# Fitting a nanobody to the helix and strand of an Mrr domain

A surface that mixes exposed hydrocarbon, flexible charged side chains and the backbone of a strand poses several problems at once. A partner must cover the nonpolar groups while compensating each polar group that it takes away from water. The site studied here, on a bacterial type IV restriction endonuclease Mrr domain-containing protein, was of this kind, and its partner was a nanobody (VHH).

Target sequence: MRSSQEIKLHDTIIATLKNLYTNRGAVSVATINDKIPPAFDGVGVDLIIKSQFKMIFKVETESTVTEGSAIHWKQISEKAGLFYLLVPEPLKTEASAIIKQLAIPKIIVSTYRIVDNKLRFGNLP

Starting nanobody: EVQLVESGGGLVQPGGSLRLSCAASGFTFSNHQMSWVRQAPGKGLEWVADILADGSATYYVDSVKGRFTISRDNAKKSLYLQMNSLRAEDTAVYYCARWVFDDRYYEFTLHRGQGTLVTVSS

Computed backbone of the complex, before any changes:
Amino acid sequence: MRSSQEIKLHDTIIATLKNLYTNRGAVSVATINDKIPPAFDGVGVDLIIKSQFKMIFKVETESTVTEGSAIHWKQISEKAGLFYLLVPEPLKTEASAIIKQLAIPKIIVSTYRIVDNKLRFGNLP
Amino acid sequence: EVQLVESGGGLVQPGGSLRLSCAASGFTFSNHQMSWVRQAPGKGLEWVADILADGSATYYVDSVKGRFTISRDNAKKSLYLQMNSLRAEDTAVYYCARWVFDDRYYEFTLHRGQGTLVTVSS
Repeated sequence: MRSSQEIKLHDTIIATLKNLYTNRGAVSVATINDKIPPAFDGVGVDLIIKSQFKMIFKVETESTVTEGSAIHWKQISEKAGLFYLLVPEPLKTEASAIIKQLAIPKIIVSTYRIVDNKLRFGNLP
Repeated sequence: EVQLVESGGGLVQPGGSLRLSCAASGFTFSNHQMSWVRQAPGKGLEWVADILADGSATYYVDSVKGRFTISRDNAKKSLYLQMNSLRAEDTAVYYCARWVFDDRYYEFTLHRGQGTLVTVSS
């Protein structure tokens, strides 16, 4: 279960990505609205970007990089064309191990890290 | 030119109230999550509160929950912090802030204004 700080971080990541892809001319951007996350094939996700391609994003935080969460990663990956899983940078290896253990296909692992006043992403489209 | 201009700080007794304002210009204010952050004398920058671009959710550091309220008026391009039940430990320079993309490093940097000083002292 996410702490208050994890919830704030989760929503900050989504807000910055929404801003980034909106400024790059995305046709549509779906994010949480009134505490309801957007749904992809019946599964709640964090961000749906439609541009030339439809991109699905799920943002995990320290407490949610788990095998339990990965059940939903697998459900998303089976239907999505492009699926980006964002995890804290220090947990990239752990997330990759879970993905391998559960044989989750077609998932792209991206990272985020806040150090001082900088929010840095790795492996984003 | 992007500008964030804070106002409303001052000297107040413990238990008192202040309302901070931030006037934003040079960007599409309604597209950006906004933050209040503060820096106490001799300390690092501490996050205080966030509000989503459409105002649909707010977040607070635990030490201010129930005492501070962040709000925004997108038509006026303004961000606010209502501070009640002020304590000596709330003494700090308060900054209005947002994340700014820096494509040189593919990262966001937290951009803040000049700040407004809040002093809580008897």

All structures and outcomes described here were predicted by a model, and none was measured. Residues are numbered sequentially along each chain, not by an antibody convention. Every change was made in the nanobody, on the best design so far, called the template.

In the starting complex, the binder's Gln33, Trp47, Asp50 and Tyr59 met the target helix bearing Lys8, Asp11 and Thr12. Its third complementarity-determining loop, CDR3, spanned the helical Thr16 and Leu20 of the target and the strand running from Lys118 to Phe121.

## Mutant 1: Leu52Phe

Leu52, in CDR2, had no steady contact with the target. With phenylalanine in its place, the nanobody was predicted to bind far worse, and no reliable complex emerged. The larger, rigid ring may have been hard to accommodate in this background, but the contacts offered no explanation. The starting design remained the template.

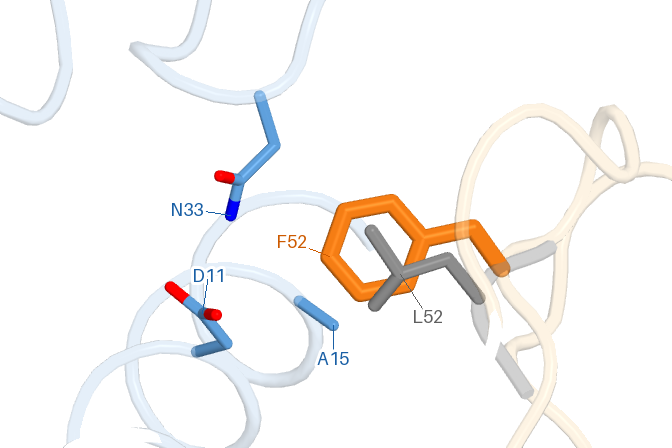
Leu52Phe beside target Asp11, Ala15 and Asn33, with the old side chain in gray, the new one in orange and target residues in blue. Each close-up shows one of several predicted models, with close polar atoms joined by dashes; the text counts only contacts that most of the models share.

## Mutant 2: Leu52Phe, Phe108Leu, Leu110Met

Leu52Phe was next combined with two CDR3 changes. Phe108 had rested against target Thr16, Leu20 and Phe121 while hydrogen bonding, backbone to backbone, with Leu119. Leu110 had lain against target Asn117 and formed a similar bond with it.

This mutant was predicted to bind better and became the template. Phe52 met target Asp11, Leu108 kept the backbone bond and packed against target Leu119, and Met110 only grazed target Asn117. Binder Phe101 took over the contacts with target Thr16 and Phe121, suggesting that a smaller residue at 108 let this ring settle in. No change could be credited alone, but the cost of Phe52 evidently depended on context.

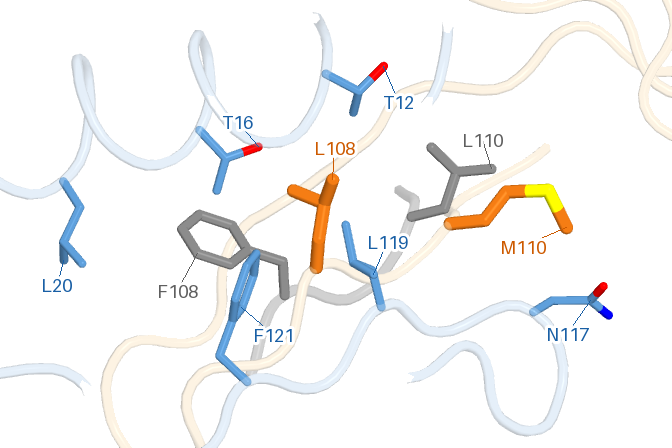
Phe108Leu and Leu110Met among target Thr16, Leu20, Asn117, Leu119 and Phe121.

## Mutant 3: Phe101Ile, Tyr105Glu, Leu108Tyr

Within CDR3, Phe101 now covered target Thr16, Leu20 and Phe121, Leu108 paired with target Leu119, and Tyr105 had no lasting partner. Changing them to isoleucine, tyrosine and glutamate, respectively, brought a large predicted loss. The binder could not be placed with confidence. Removing the ring at 101 and adding one at 108 may have undone their complementary packing.

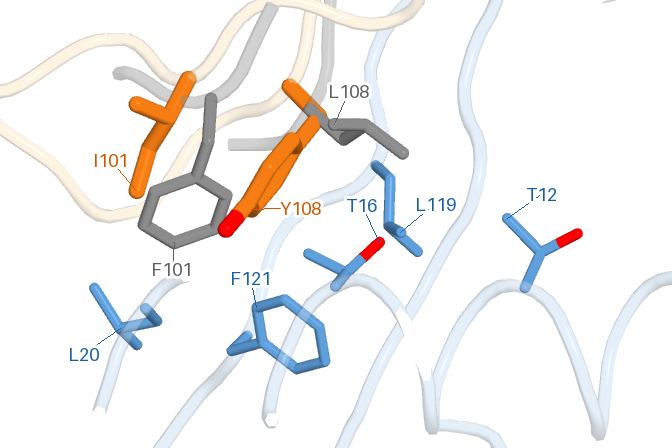
Leu108Tyr and Phe101Ile near target Thr16, Leu20, Leu119 and Phe121.

## Mutant 4: Tyr59Lys, Leu108Ile, Met110Leu

Lysine replaced Tyr59 of CDR2, which had lain across target Ile7, Lys8 and Asp11 and hydrogen bonded to the aspartate. Leu108, against target Leu119, became isoleucine, and Met110, near target Asn117, reverted to leucine.

The set was computed to be strongly unfavorable and gave no well-defined complex. Trading a broad ring for a positive charge beside target Lys8 was a plausible cause, although branching close to the backbone at 108 could also have contributed.

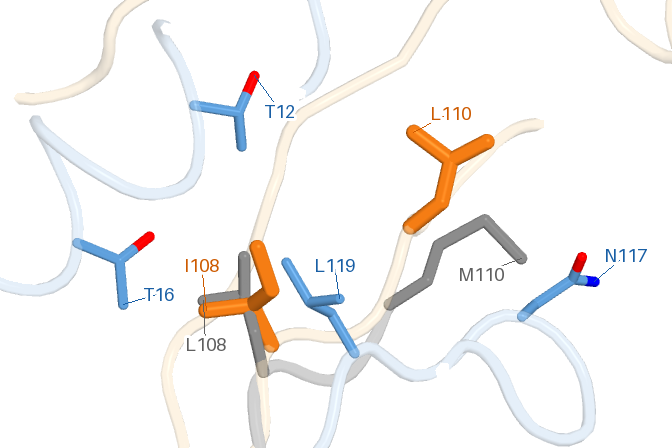
Leu108Ile and Met110Leu with target Thr12, Thr16, Asn117 and Leu119.

## Mutant 5: Thr109Ser

Thr109 in CDR3 leaned on target Lys118, and the change to serine removed just a methyl group. It was predicted to improve binding and was carried forward. Ser109 kept the contact, while binder Glu107 shifted its packing from target Arg120 to Lys118. The smaller side chain probably left more room around the lysine.

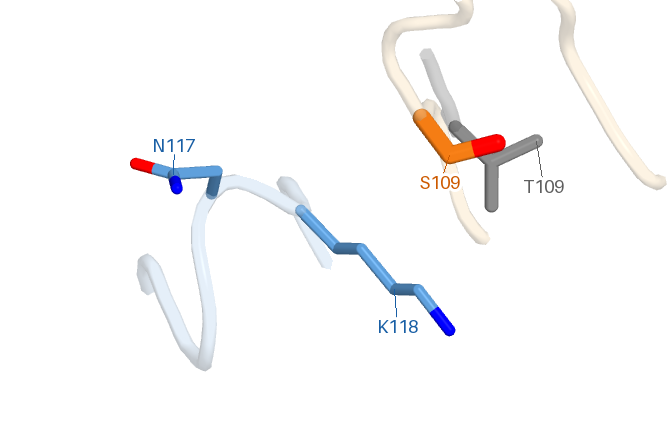
Thr109Ser next to target Asn117 and Lys118.

## Mutant 6: Asp103Leu

Asp103, at the rim of the CDR3 interface, brushed target Leu20 and Arg24. Leucine here was predicted to be deleterious and was not kept. It made only glancing contact with Leu20 and none with Arg24, so it may have given up a weak electrostatic attraction while burying little of its own hydrocarbon.

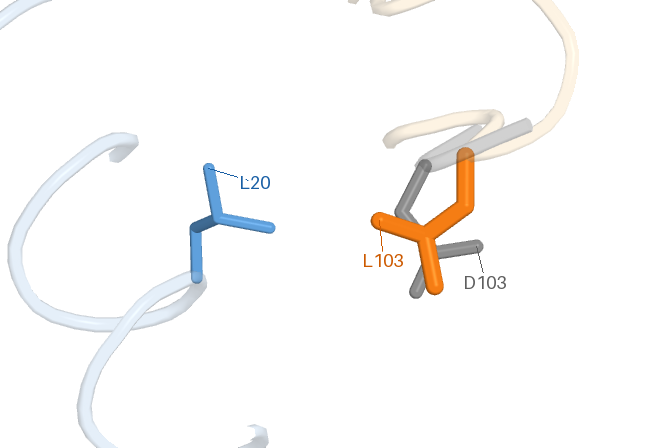
Asp103Leu near target Leu20.

## Mutant 7: Leu108Tyr

Leu108, which packed against target Leu119 and bonded to its backbone, was changed on its own to tyrosine. The mutant was predicted to bind far worse, with no dependable binding geometry. A bulky ring with a polar tip probably fitted poorly between helix and strand. As in mutant 1, however, the aromatic residue at 108 was accompanied by binder Phe52, which may have added to the penalty.

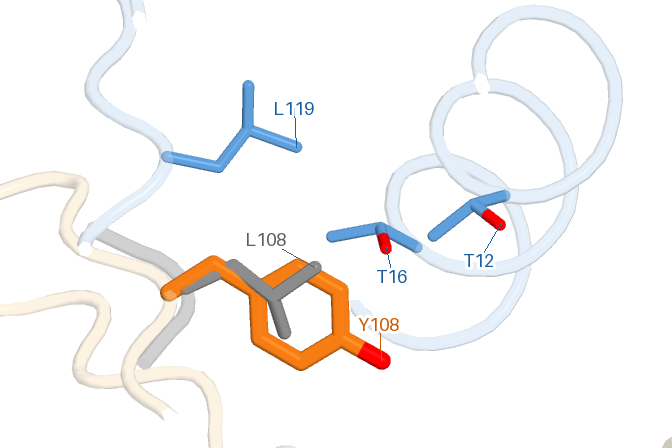
Leu108Tyr with target Thr12, Thr16 and Leu119.

## Mutant 8: Phe52Leu, Asp103Ala, Tyr105Glu

Phe52, then touching target Asp11 and Ala15, reverted to leucine. Alanine replaced Asp103 at the fringe of target Leu20 and Arg24, and glutamate replaced Tyr105, which skimmed target Arg120.

The result was a predicted gain, and all three changes entered the template. Neither Leu52 nor Glu105 held a steady contact, and Ala103 remained as peripheral as the aspartate had been. Direct contacts therefore did not explain the improvement.

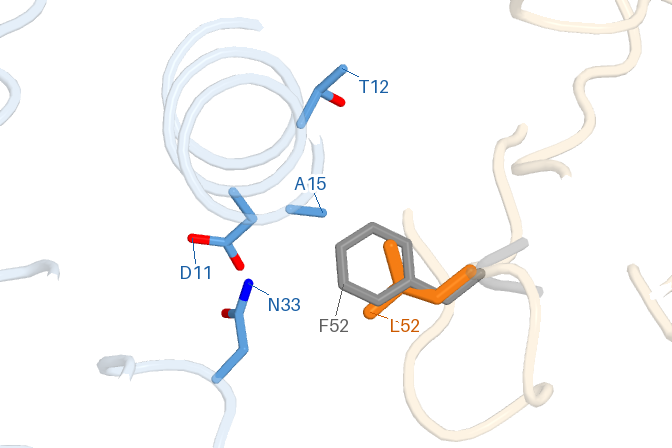
Phe52Leu beside target Asp11, Thr12, Ala15 and Asn33.

## Mutant 9: Asp50Thr, Phe101Tyr, Glu107Tyr

Asp50 of CDR2, which lay against target Lys8, became threonine. Tyrosines replaced both Phe101, on the patch around target Leu20, and Glu107, which formed salt bridges with target Lys118 and Arg120.

Together these changes were predicted to impair binding severely, leaving no trustworthy complex. Two carboxylates facing basic residues had gone, and a hydroxyl had been added at a largely nonpolar contact. Any of these could have been responsible.

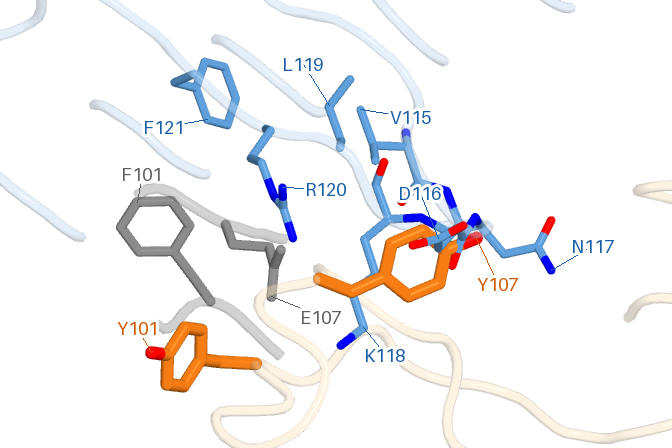
Glu107Tyr and Phe101Tyr, overlaid on the template's pose, with target Lys118, Leu119, Arg120 and Phe121.

## Mutant 10: Glu105Tyr

Glu105, which had no regular partner on the target, was returned to tyrosine. The change was predicted to be neutral, and the template kept glutamate. Tyr105 only just reached target Arg120, as suited a tolerant position at the edge of the site. By inference, the gain in mutant 8 owed more to position 52, position 103 or both.

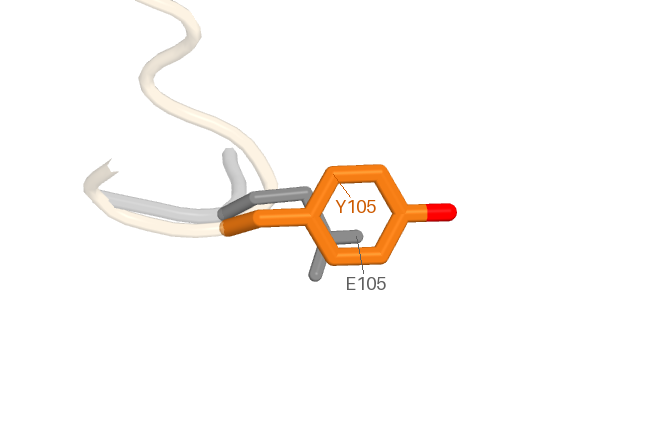
Glu105Tyr, with no target residue close enough to be drawn.

## Mutant 11: Tyr59Asn, Phe101Leu, Met110His

Asparagine replaced Tyr59 over target Ile7, Lys8 and Asp11, and leucine replaced Phe101 over target Thr16, Leu20 and Phe121. Met110, in marginal contact with target Asn117, became histidine. A large predicted loss followed, and the binder's position became uncertain. Shrinking two aromatic contacts at once was the likeliest reason, though the histidine's effect could not be separated.

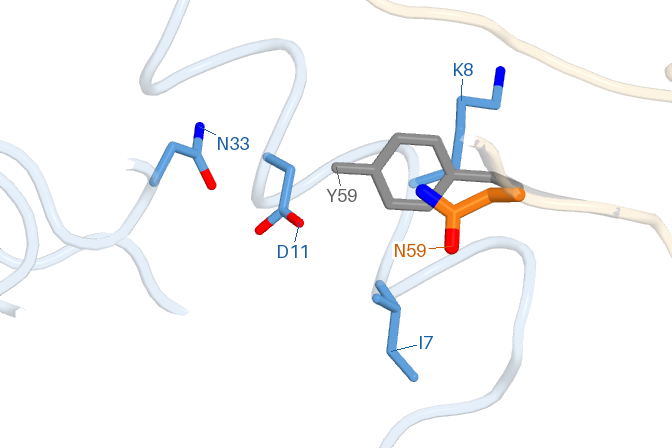
Tyr59Asn, overlaid on the template's pose, near target Ile7, Lys8 and Asp11.

## Mutant 12: Asp50Ser

Here the only change was to Asp50, the neighbor of target Lys8. Serine was computed to be highly unfavorable and yielded no convincing complex. Although the modelled contact had been one of packing rather than a salt bridge, the carboxylate probably helped offset the lysine's charge where binder Trp47 and Tyr59 lay against it. A short, neutral side chain would do this poorly.

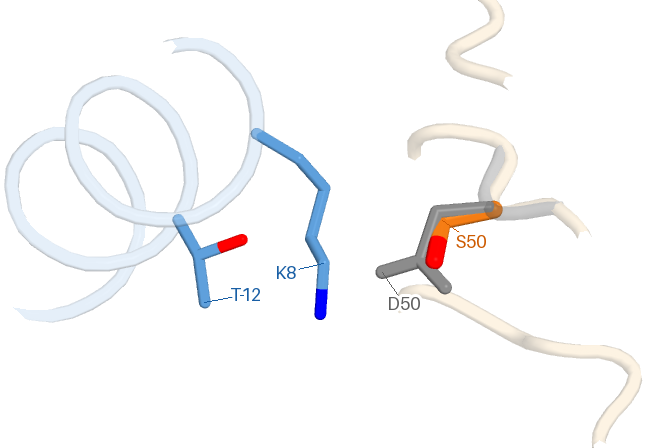
Asp50Ser, overlaid on the template's pose, with target Lys8 and Thr12.

## Mutant 13: Asp50Met, Glu107Pro, Ser109Asp

All three changed residues faced basic groups on the target: Asp50 met Lys8, Glu107 bridged Lys118 and Arg120, and Ser109 touched Lys118. With methionine, proline and aspartate in their places, the nanobody was predicted to bind much worse and found no assured position. The added acid evidently did not make up for the other changes, and proline may also have distorted CDR3 beside its backbone pairing.

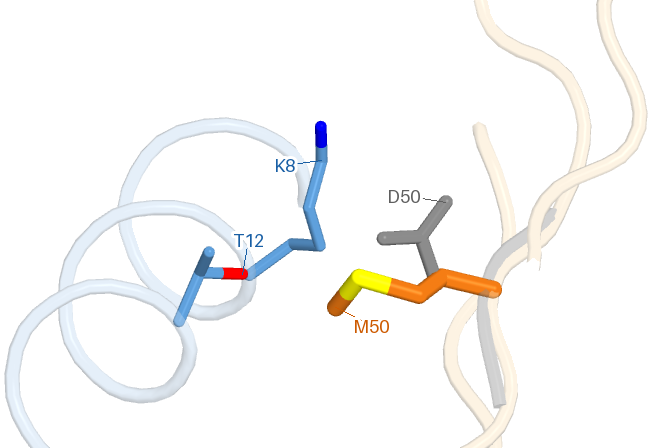
Asp50Met, overlaid on the template's pose, with target Lys8 and Thr12.

## Mutant 14: Gln33Ser, Asp50Glu, Leu108Tyr

Gln33 of CDR1, hydrogen bonded to target Thr12, was shortened to serine. Asp50, at target Lys8, was lengthened to glutamate, and Leu108, at target Leu119, became tyrosine.

The combination was predicted to be strongly deleterious, and its contacts could not be reliably assigned. Because Leu108Tyr alone had caused a large predicted loss in an earlier template, this mutant did not establish whether Ser33 or Glu50 could be tolerated.

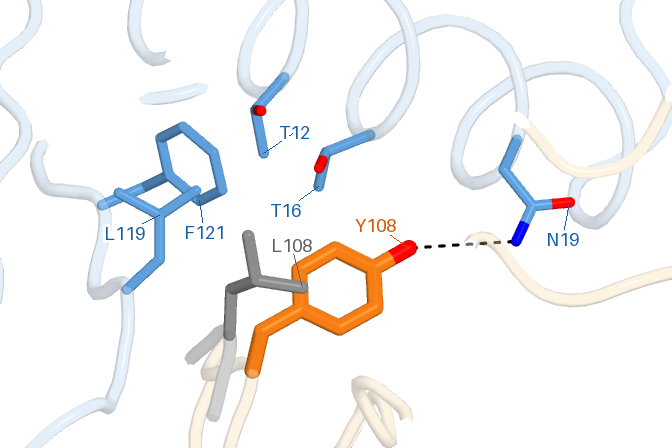
Leu108Tyr among target Thr12, Thr16, Asn19, Leu119 and Phe121.

## Mutant 15: Ser109Gln

Ser109, resting on target Lys118, was extended to glutamine. This was predicted to impair binding greatly, and the template stood. Gln109 still touched the lysine, but binder Met110 now packed against target Asn117 and binder Tyr106 lost contact with target Leu20. The longer side chain may have displaced the loop, in keeping with the earlier preference for serine over threonine.

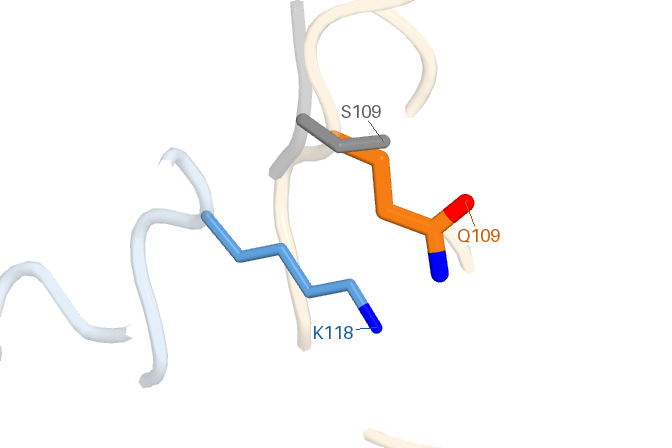
Ser109Gln against target Lys118.

## What the predictions favored

Mutant 8 was the best design overall and was predicted to bind far better than the start, with a confidently modelled interface. Its net changes were Asp103Ala, Tyr105Glu, Phe108Leu, Thr109Ser and Leu110Met, all in CDR3.

Final nanobody: EVQLVESGGGLVQPGGSLRLSCAASGFTFSNHQMSWVRQAPGKGLEWVADILADGSATYYVDSVKGRFTISRDNAKKSLYLQMNSLRAEDTAVYYCARWVFDAREYELSMHRGQGTLVTVSS

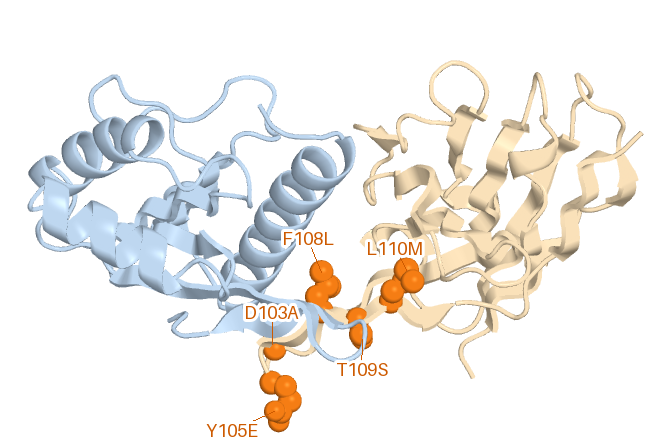
The whole final complex, with the target in pale blue, the binder in pale orange and side chains that differ from the start as orange spheres.

Along the target helix, the predictions favored binder Asp50 beside target Lys8, together with the rings of binder Trp47 and Tyr59 and a hydrogen bond from binder Gln33 to target Thr12. The nonpolar patch around target Leu20 was covered by binder Phe101 and Tyr106. Along the strand, the favored binder offered an acid at 107 for target Lys118 and Arg120, leucine at 108 with its backbone bonded to target Leu119, and a small serine at 109. Single changes supported the choices at 50, 108 and 109, whereas those at 33, 59, 101 and 107 rested on contacts and combined changes.

Binder position 105 accepted either glutamate or tyrosine. The predictions argued against removing the acid at 50, placing leucine at the peripheral position 103, and crowding the strand with tyrosine at 108 or glutamine at 109.